An arginine in a helix marks this site on a bacterial MogA/MoaB family molybdenum cofactor biosynthesis protein. A lysine sits beside it, and the surface continues across a strand, a loop and a second helix, mixing charged and hydrophobic side chains.

Target sequence: MISISIITISDRCSRKEAEDQSGKYLIEALKKSGFNLGKYIIIPDEEEIIIKNLKEITDNKLSNVIITTGGTGISPRDVTPEATKKVIEKELYGISEYIRAESAKKNKKALLSRMVSGVRGECLIINFPGSLNAVKECFDLISDIIPHAIDMIAGKGH

Starting minibinder, 65 residues: QPTFSNDTEEEQDLLAAFYKAYYEYQKAAGWDRLTPEEKAELRAAALAEFSPEERALLRRLLGGR

In silico complex, binder last:
């Protein structure tokens, strides 16, 4: 039914210099929530590589949703929001604002996250921060809206 | 069919080596001032460090990414 692809954006994970704990968690969490896994890939913090992979999944309809993890901060290599903005056709400000606001209640560092969410074609794209604790919180905050969002993207209720 | 990665361990290692080479070329060339065209040249330079057989595999793997 609803398939979710996971893209981990991490220089260290892409070089196999760190384990992708966040990506592995998301794979298990989406299955427990009744979603199917689409693609799972690990790529470096490179804008052109991020754009290419987002378009590959959306344009070939490989999944209904893409969740990215990583590259959303303010460091020089953090470019996931810029890559995502170049791919999406409609920005969904509310998802990212909600995650930031709820996360900031526990950890004010969430204010520094530049997460973006939006739609390209029939695919929902959602940026998550990179840390394991952040991805756990983000998924719990928004996973229940995903089925409704996909219905709306598909034009339910003609 | 569940996948954590569609790539074999050998393919993952090859991709990791390529990403490391590309990272090092960019570092040597100066990070945040690179144009898309310059980055494409550095990717090509990184690929050139690999054998013809490895390059063919990398092109296939990178074409889906």
């Amino acid at each position: 039914m609803i398939s979710i692809s996971i893209i981990t954006i991490s220089d260290r994970c892409s070089r196999k210099e760190a384990e992708d704990q966040s990506g592995k968690y998301l794979i298990e969490a989406l299955k427990k929530s009744g979603f199917n896994l689409g693609k799972y890939i690990i790529i470096p913090d490179e804008e052109e590589i991020i754009i290419k992979n987002l378009k590959e999944i959306t344009d070939n309809k490989l999944s209904n949703v893409i969740i990215t993890t990583g590259g959303t901060g303010i460091s020089p290599r953090d470019v996931t929001p810029e890559a995502t903005k170049k791919v999406i056709e409609k920005e969904l400000y509310g998802i990212s604002e909600y995650i930031r606001a709820e996360s900031a209640k526990k950890n004010k560092k969430a204010l520094l996250s530049r997460m973006v969410s939006g739609v390209r074609g029939e695919c929902l794209i959602i940026n998550f921060p990179g840390s394991l604790n952040a991805v756990k919180e983000c998924f719990d905050l928004i996973s229940d809206i995903i089925p409704h969002a996909i219905d709306m993207i598909a034009g339910k209720g003609h | 069919q569940p996948t954590f990665s569609n790539d074999t361990e050998e393919e993952q290692d090859l991709l990791a080596a390529f990403y490391k080479a590309y990272y090092e070329y960019q570092k040597a060339a100066g990070w945040d001032r690179l144009t898309p065209e310059e980055k494409a040249e550095l990717r090509a330079a990184a690929l050139a460090e690999f054998s013809p057989e490895e390059r063919a595999l990398l092109r296939r793997l990178l074409g889906g990414r």

All structures and binding outcomes here come from computed models of the interface, not from experiments. The binder's first helix lies against target S14, R15, K16, P44 and E46, and its N-terminal loop reaches target Y40. Every edit is to the binder, and each design is made from and compared with the baseline, the best design up to that point.

## Design 1

S5G/Y19W/Y23E replaces a loop serine that grazes target Y40 and two first-helix tyrosines: Y19 rests on target S14 and P44, and Y23 on target R15 and R77. The design ranks worse. W19 additionally reaches target I49, while E23 forms a salt bridge with target R15 but leaves R77 and sits near the like-charged target E17. Binder Y22 loses its hydrogen bond to target E48. These costs may outweigh the gains, though no edit is isolated.

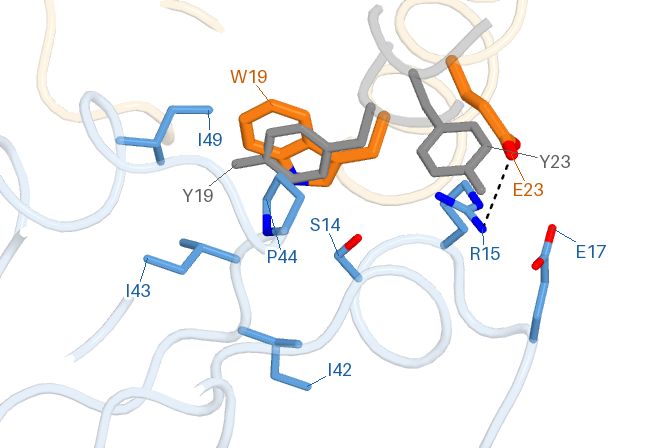
Y19W and Y23E near target S14, R15, E17, P44 and I49, with old side chains gray, new ones orange and target residues blue. In every panel, a dashed line is a polar contact in that particular model; the text follows the consensus of the predictions, so the two can differ.

## Design 2

In N6Y/A16E/Y23Q, loop residue N6 has no stable contact, A16 nestles against target R15 and K16, and Y23 lies on target R15 and R77. The modelled interface deteriorates sharply, and the binder cannot be placed reliably. Glutamate may be too large for the alanine's space, despite the positive charges nearby.

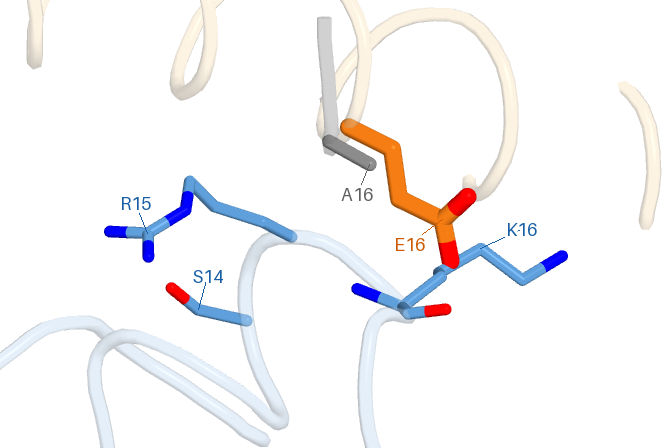
A16E overlaid on the baseline's pose, with target S14, R15 and K16.

## Design 3

Y22H changes a first-helix tyrosine that leans on target E46 and hydrogen-bonds to target E48. This edit is expected to hurt. Histidine only brushes E46, and binder R43 loses its salt bridge to target E48. The smaller ring probably cannot span both glutamates.

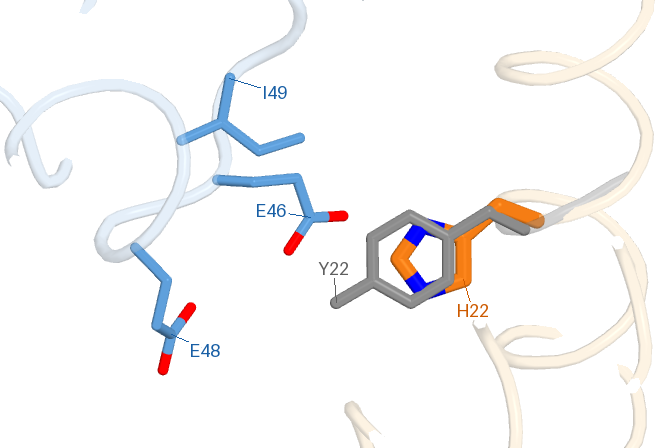
Y22H with target E46, E48 and I49.

## Design 4

Y19E/K20L/Y22F alters the middle of the first helix, where Y19 covers target S14 and P44, K20 lies along target R15, and Y22 engages target E46 and E48. The predicted effect is strongly negative, with no trustworthy pose. Putting a charge against the proline and removing Y22's hydroxyl are both plausible causes.

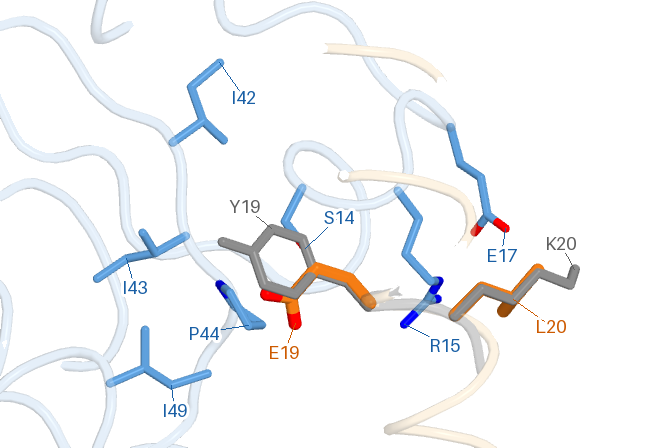
Y19E and K20L overlaid on the baseline's pose, with target S14, R15 and P44.

## Design 5

A16Y/Y19Q/K39N/G64P replaces A16, against target R15 and K16; Y19, on target S14 and P44; second-helix K39, salt-bridged to target E46; and G64, in the tail with no lasting contact. It ranks far worse, and the placement is uncertain. Crowding at position 16, the lost ring at 19 and the lost charge pair could each contribute.

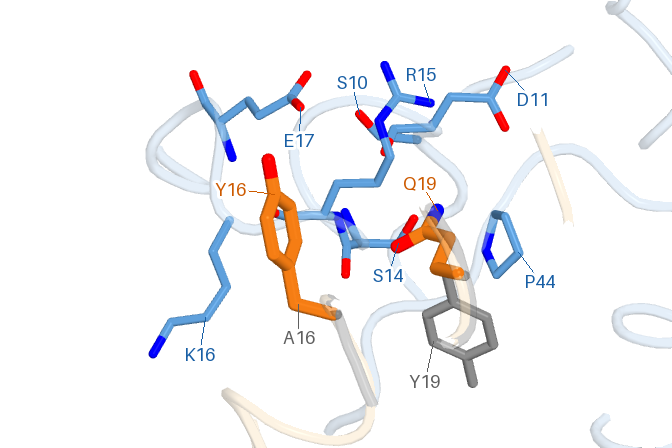
Y19Q and A16Y overlaid on the baseline's pose, with target S14, R15, K16 and P44.

## Design 6

F4V/D13Q/Q26K/R65H touches several regions. F4 rests on target Y40, first-helix D13 pairs with target K16, Q26 hydrogen-bonds to target E46, and terminal R65 skims target I41 and N53. The set is predicted to diminish binding greatly, and no dependable pose emerges. Shrinking F4 and neutralizing D13 may remove separate anchors at once.

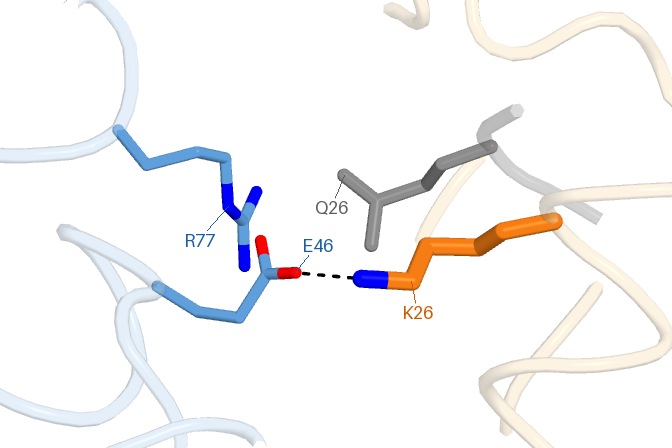
Q26K with target E46 and R77.

## Design 7

K20Q/Y22R/G63A edits the lysine along target R15, the tyrosine at target E46 and E48, and a tail glycine lightly touching target K52. The modelled interface deteriorates badly, leaving the binder's position unresolved. Arginine might seem suited to those glutamates, but a flexible chain may be a poor substitute for the ring.

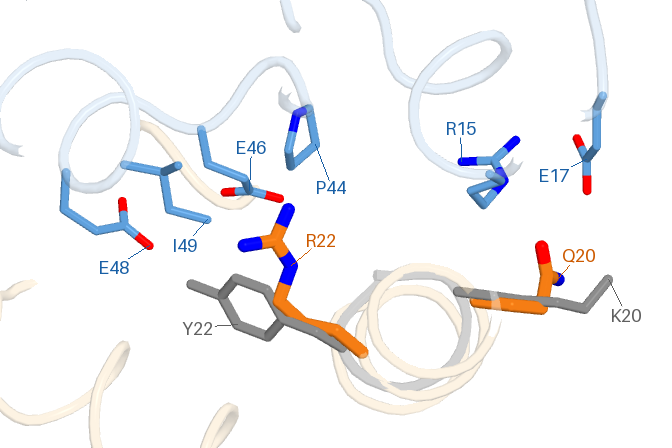
K20Q and Y22R overlaid on the baseline's pose, with target R15, E46 and E48.

## Design 8

With D13E/Q26S/W31L/R59E, the residues replaced are D13, paired with target K16; Q26, bonded to target E46; loop residue W31, lying on target R77; and third-helix R59, which has no regular partner. The design ranks far worse and has no reliable pose. The smaller side chains at 26 and 31 may fall short of the target.

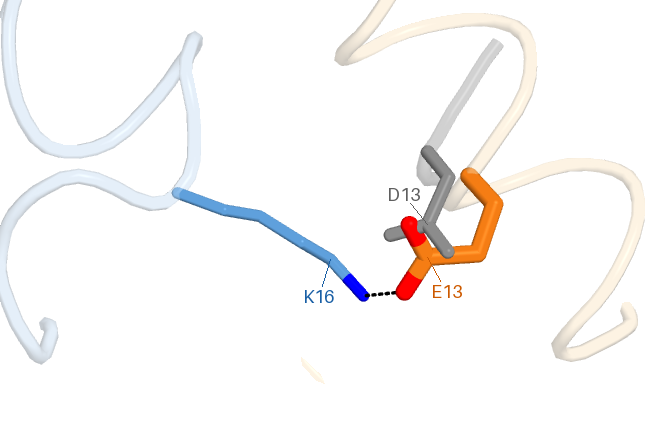
D13E with target K16.

## Design 9

F4Y/D7M/Y19W changes F4, on target Y40; D7, a loop residue without a stable contact; and Y19, on target S14 and P44. The modelled interface improves, and this becomes the baseline.

The pose shifts. Y4 packs against target Y40 and I42 and makes a backbone-to-backbone hydrogen bond with Y40. Binder T3 also bonds to the Y40 backbone, and binder Q1 gains a backbone hydrogen bond to target K39. W19 extends to target I49, binder Y22 moves its hydrogen bond from target E48 to E46, and M7 stays unengaged. Better pairing along the strand and a broader hydrophobic contact likely both help, although Y19W was not enough in design 1.

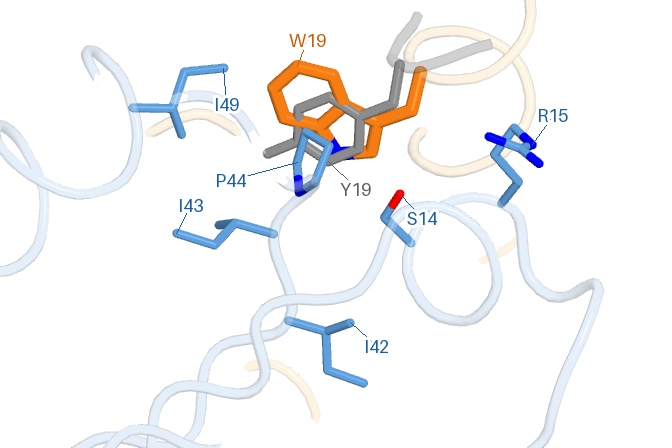
Y19W with target S14, I42, P44 and I49.

## Design 10

T3A/E9D/L62V/R65K replaces T3, bonded to the target Y40 backbone; E9, grazing target K16; and L62 and R65, which meet target K52 through a backbone hydrogen bond and packing, respectively. The ranking is essentially unchanged, and the baseline stays. All the new residues touch the target only lightly, but binder Q1 gains contacts with target I41, I42 and N53, which may compensate.

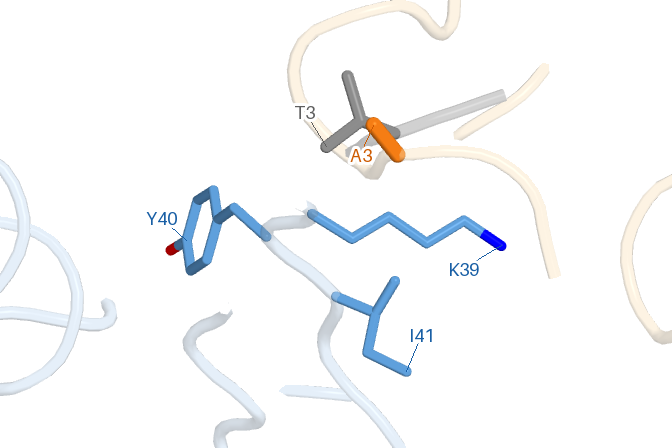
T3A with target K39, Y40 and I41.

## Design 11

Y4F/E9D/D13E/R65W edits Y4, on target Y40 and I42; E9 and D13, which respectively brush and salt-bridge target K16; and R65, against target K52. The predicted effect is negative. F4 lies on target I41 and I42, and the bonds from binder positions 3 and 4 to target Y40 disappear. E13 touches target K16 without a salt bridge, and binder Y22 loses its bond to target E46. W65 gains target E48 and I49, apparently too little to offset these losses.

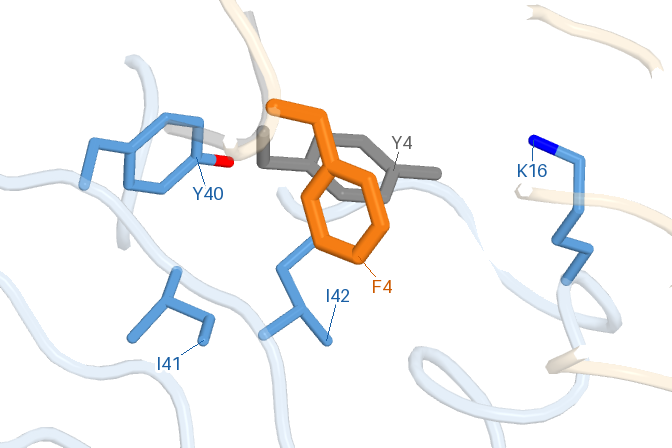
Y4F with target Y40, I41 and I42.

## Design 12

In P2W/Y4H/Q12E/R65N, P2 skims target K39, Y4 holds target Y40 and I42, first-helix Q12 rests on target K16, and R65 meets target K52. These edits are expected to hurt severely, and the model cannot settle on a pose. Changing positions 2 and 4 together may disrupt the pairing with the target's strand.

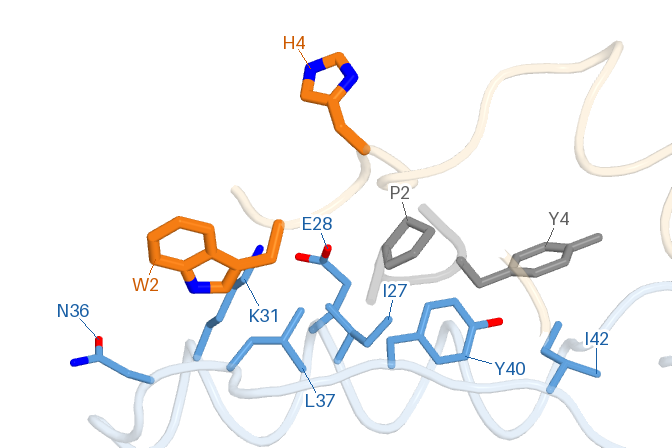
Y4H and P2W overlaid on the baseline's pose, with target L37, Y40 and I42.

## Design 13

Y4F/W19Y/W31M/L57E restores the starting residues at Y4, on the target's strand, and W19, on target S14, P44 and I49. It also replaces W31, on target R77, and third-helix L57, which has no lasting target contact. The result ranks far worse. F4 keeps only target I42, Y19 misses target I49, M31 leaves target R77, and binder Q1 and T3 lose their bonds to target K39 and Y40. Weaker aromatic contacts probably add up, and E57 might also disturb the binder's fold.

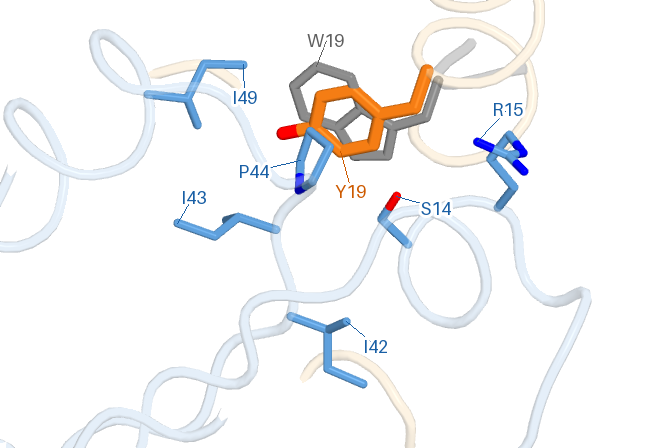
W19Y with target S14, P44 and I49.

## Design 14

A16G removes the methyl group tucked against target R15 and K16. The predicted effect is about neutral, so alanine stays. Glycine makes only glancing contact with target S14 and R15, suggesting that the methyl contributes little.

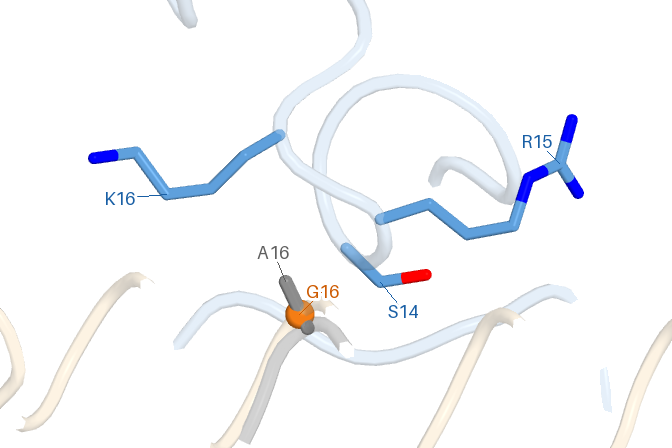
A16G with target S14, R15 and K16.

## Design 15

E9S/K20L/Q26S changes three first-helix residues: E9 grazes target K16, K20 lies along target R15, and Q26 hydrogen-bonds to target E46. The combination is predicted to diminish binding. S9 and L20 keep similar contacts, but S26 no longer reaches the target, and binder R65 comes off target K52. The missing bond to E46 is a likely contributor.

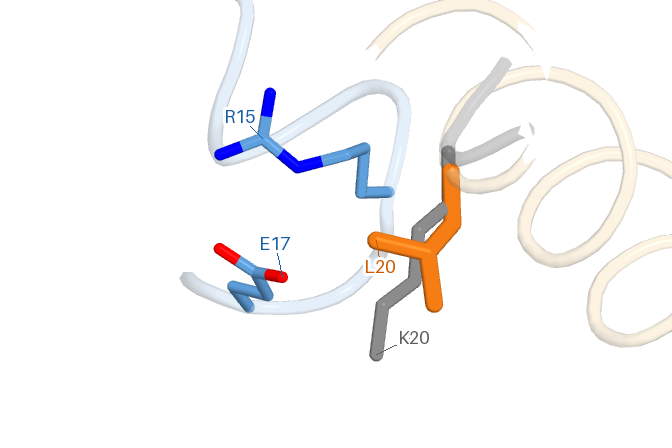
K20L with target R15 and E17.

## Design 16

Y22R, now on its own, replaces the tyrosine that both packs against and hydrogen-bonds to target E46. The modelled interface deteriorates greatly. Yet R22 forms a salt bridge with E46, and binder K39 gains one with target E48. Together with design 3, this suggests that tyrosine's shape and reach matter more here than complementary charge.

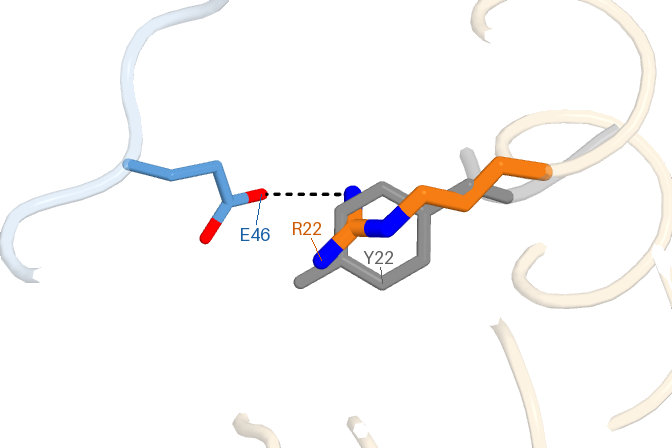
Y22R with target E46.

## Design 17

T3S trims a methyl group from the loop residue bonded to the target Y40 backbone. It is predicted to boost binding and joins the baseline. Serine keeps the bond, binder Q1 gains a backbone hydrogen bond to target E56, and binder R65 stops packing against target K52. The unbranched side chain may let the loop settle more easily, though the contacts offer no firm explanation.

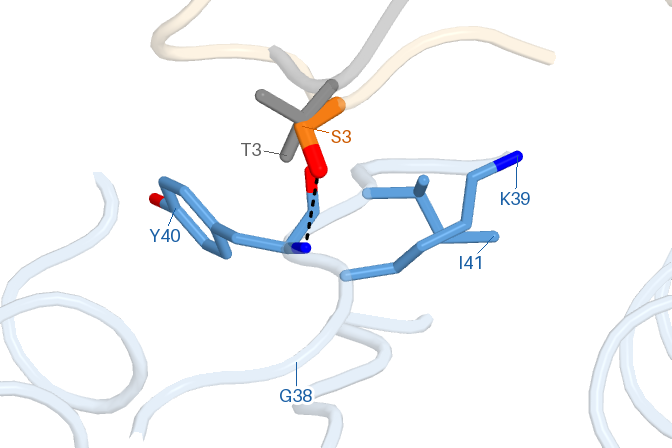
T3S with target K39, Y40 and I41.

## Design 18

Q1M/W19D/K39A replaces Q1, which contacts target K39, I41 and E56; W19, over target S14, P44 and I49; and binder K39, paired with target E46 but near the like-charged target R77. The design ranks far worse, without a credible pose. A small, charged aspartate probably suits the largely hydrophobic patch poorly, and losing the lysine's salt bridge may compound this.

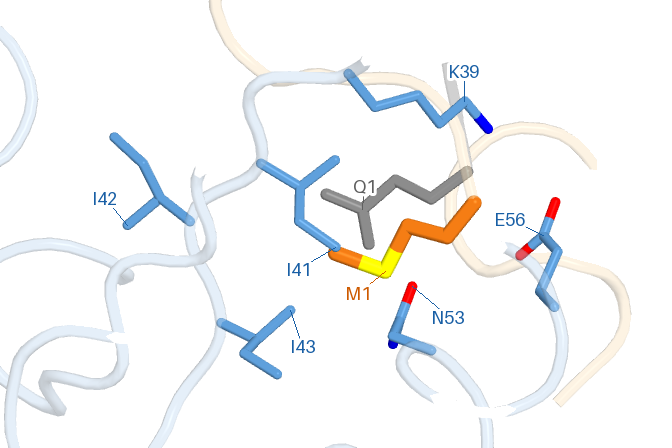
Q1M overlaid on the baseline's pose, with target K39, I41 and E56.

## Design 19

S5G/N6D/Y23E/Y25K changes S5, which brushes target Y40; Y23, which now lies on target R15 without R77; and N6 and Y25, neither in stable contact. The set is expected to help and becomes the baseline. E23 keeps the packing on target R15 and adds a salt bridge, despite target E17 nearby. Binder S3 now packs against target Y40, binder Q1 loses its bond to target E56, and D6 and K25 stay unengaged.

S5G and Y23E also appear in design 1, which ranks worse, so their value seems to depend on context. Here, replacing Y23 costs no contact with target R77, though the other edits may also matter.

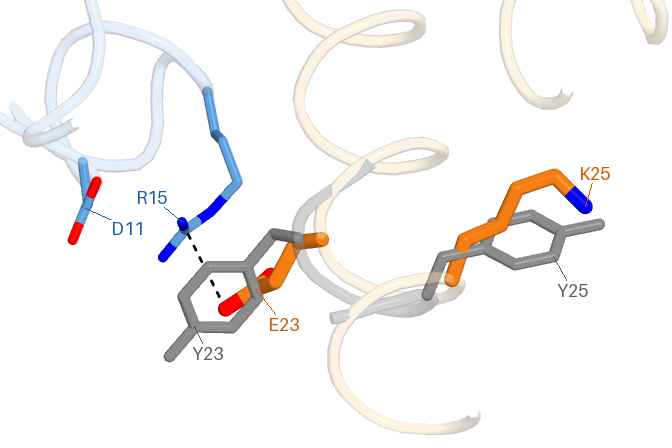
Y23E and Y25K with target D11 and R15.

## What the target wants

Design 19 is the best overall. It carries T3S/F4Y/S5G/N6D/D7M/Y19W/Y23E/Y25K, ranks far better than the start, and has a confidently predicted interface.

Final sequence: QPSYGDMTEEEQDLLAAFWKAYEEKQKAAGWDRLTPEEKAELRAAALAEFSPEERALLRRLLGGR

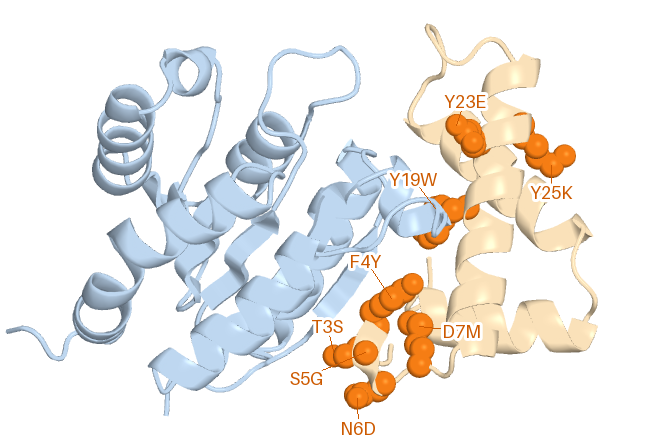
The final complex, with the target pale blue, the binder pale orange and side chains that differ from the start as orange spheres.

The predictions favor an N-terminal loop that pairs with the target's strand, with serine at binder position 3 and tyrosine at 4 against target Y40 and I42. On the first helix, they favor a large aromatic at 19, with tryptophan covering target S14, P44 and I49, and tyrosine at 22 against target E46. Position 16 tolerates alanine or glycine beside target R15.

Around these, the best model pairs binder D13 with target K16, binder E23 with target R15, and binder Q26 and K39 with target E46, while binder W31 lies on target R77. These preferences are less certain because none was tested alone.

The clearest edits to avoid are histidine and arginine at 22. Evidence from combined edits also weighs against bulk at 16, non-aromatic polar residues at 19, and shorter side chains at 26. Although this surface is rich in charges, the predictions do not favor a new salt bridge at the expense of a well-seated aromatic ring like Y22's.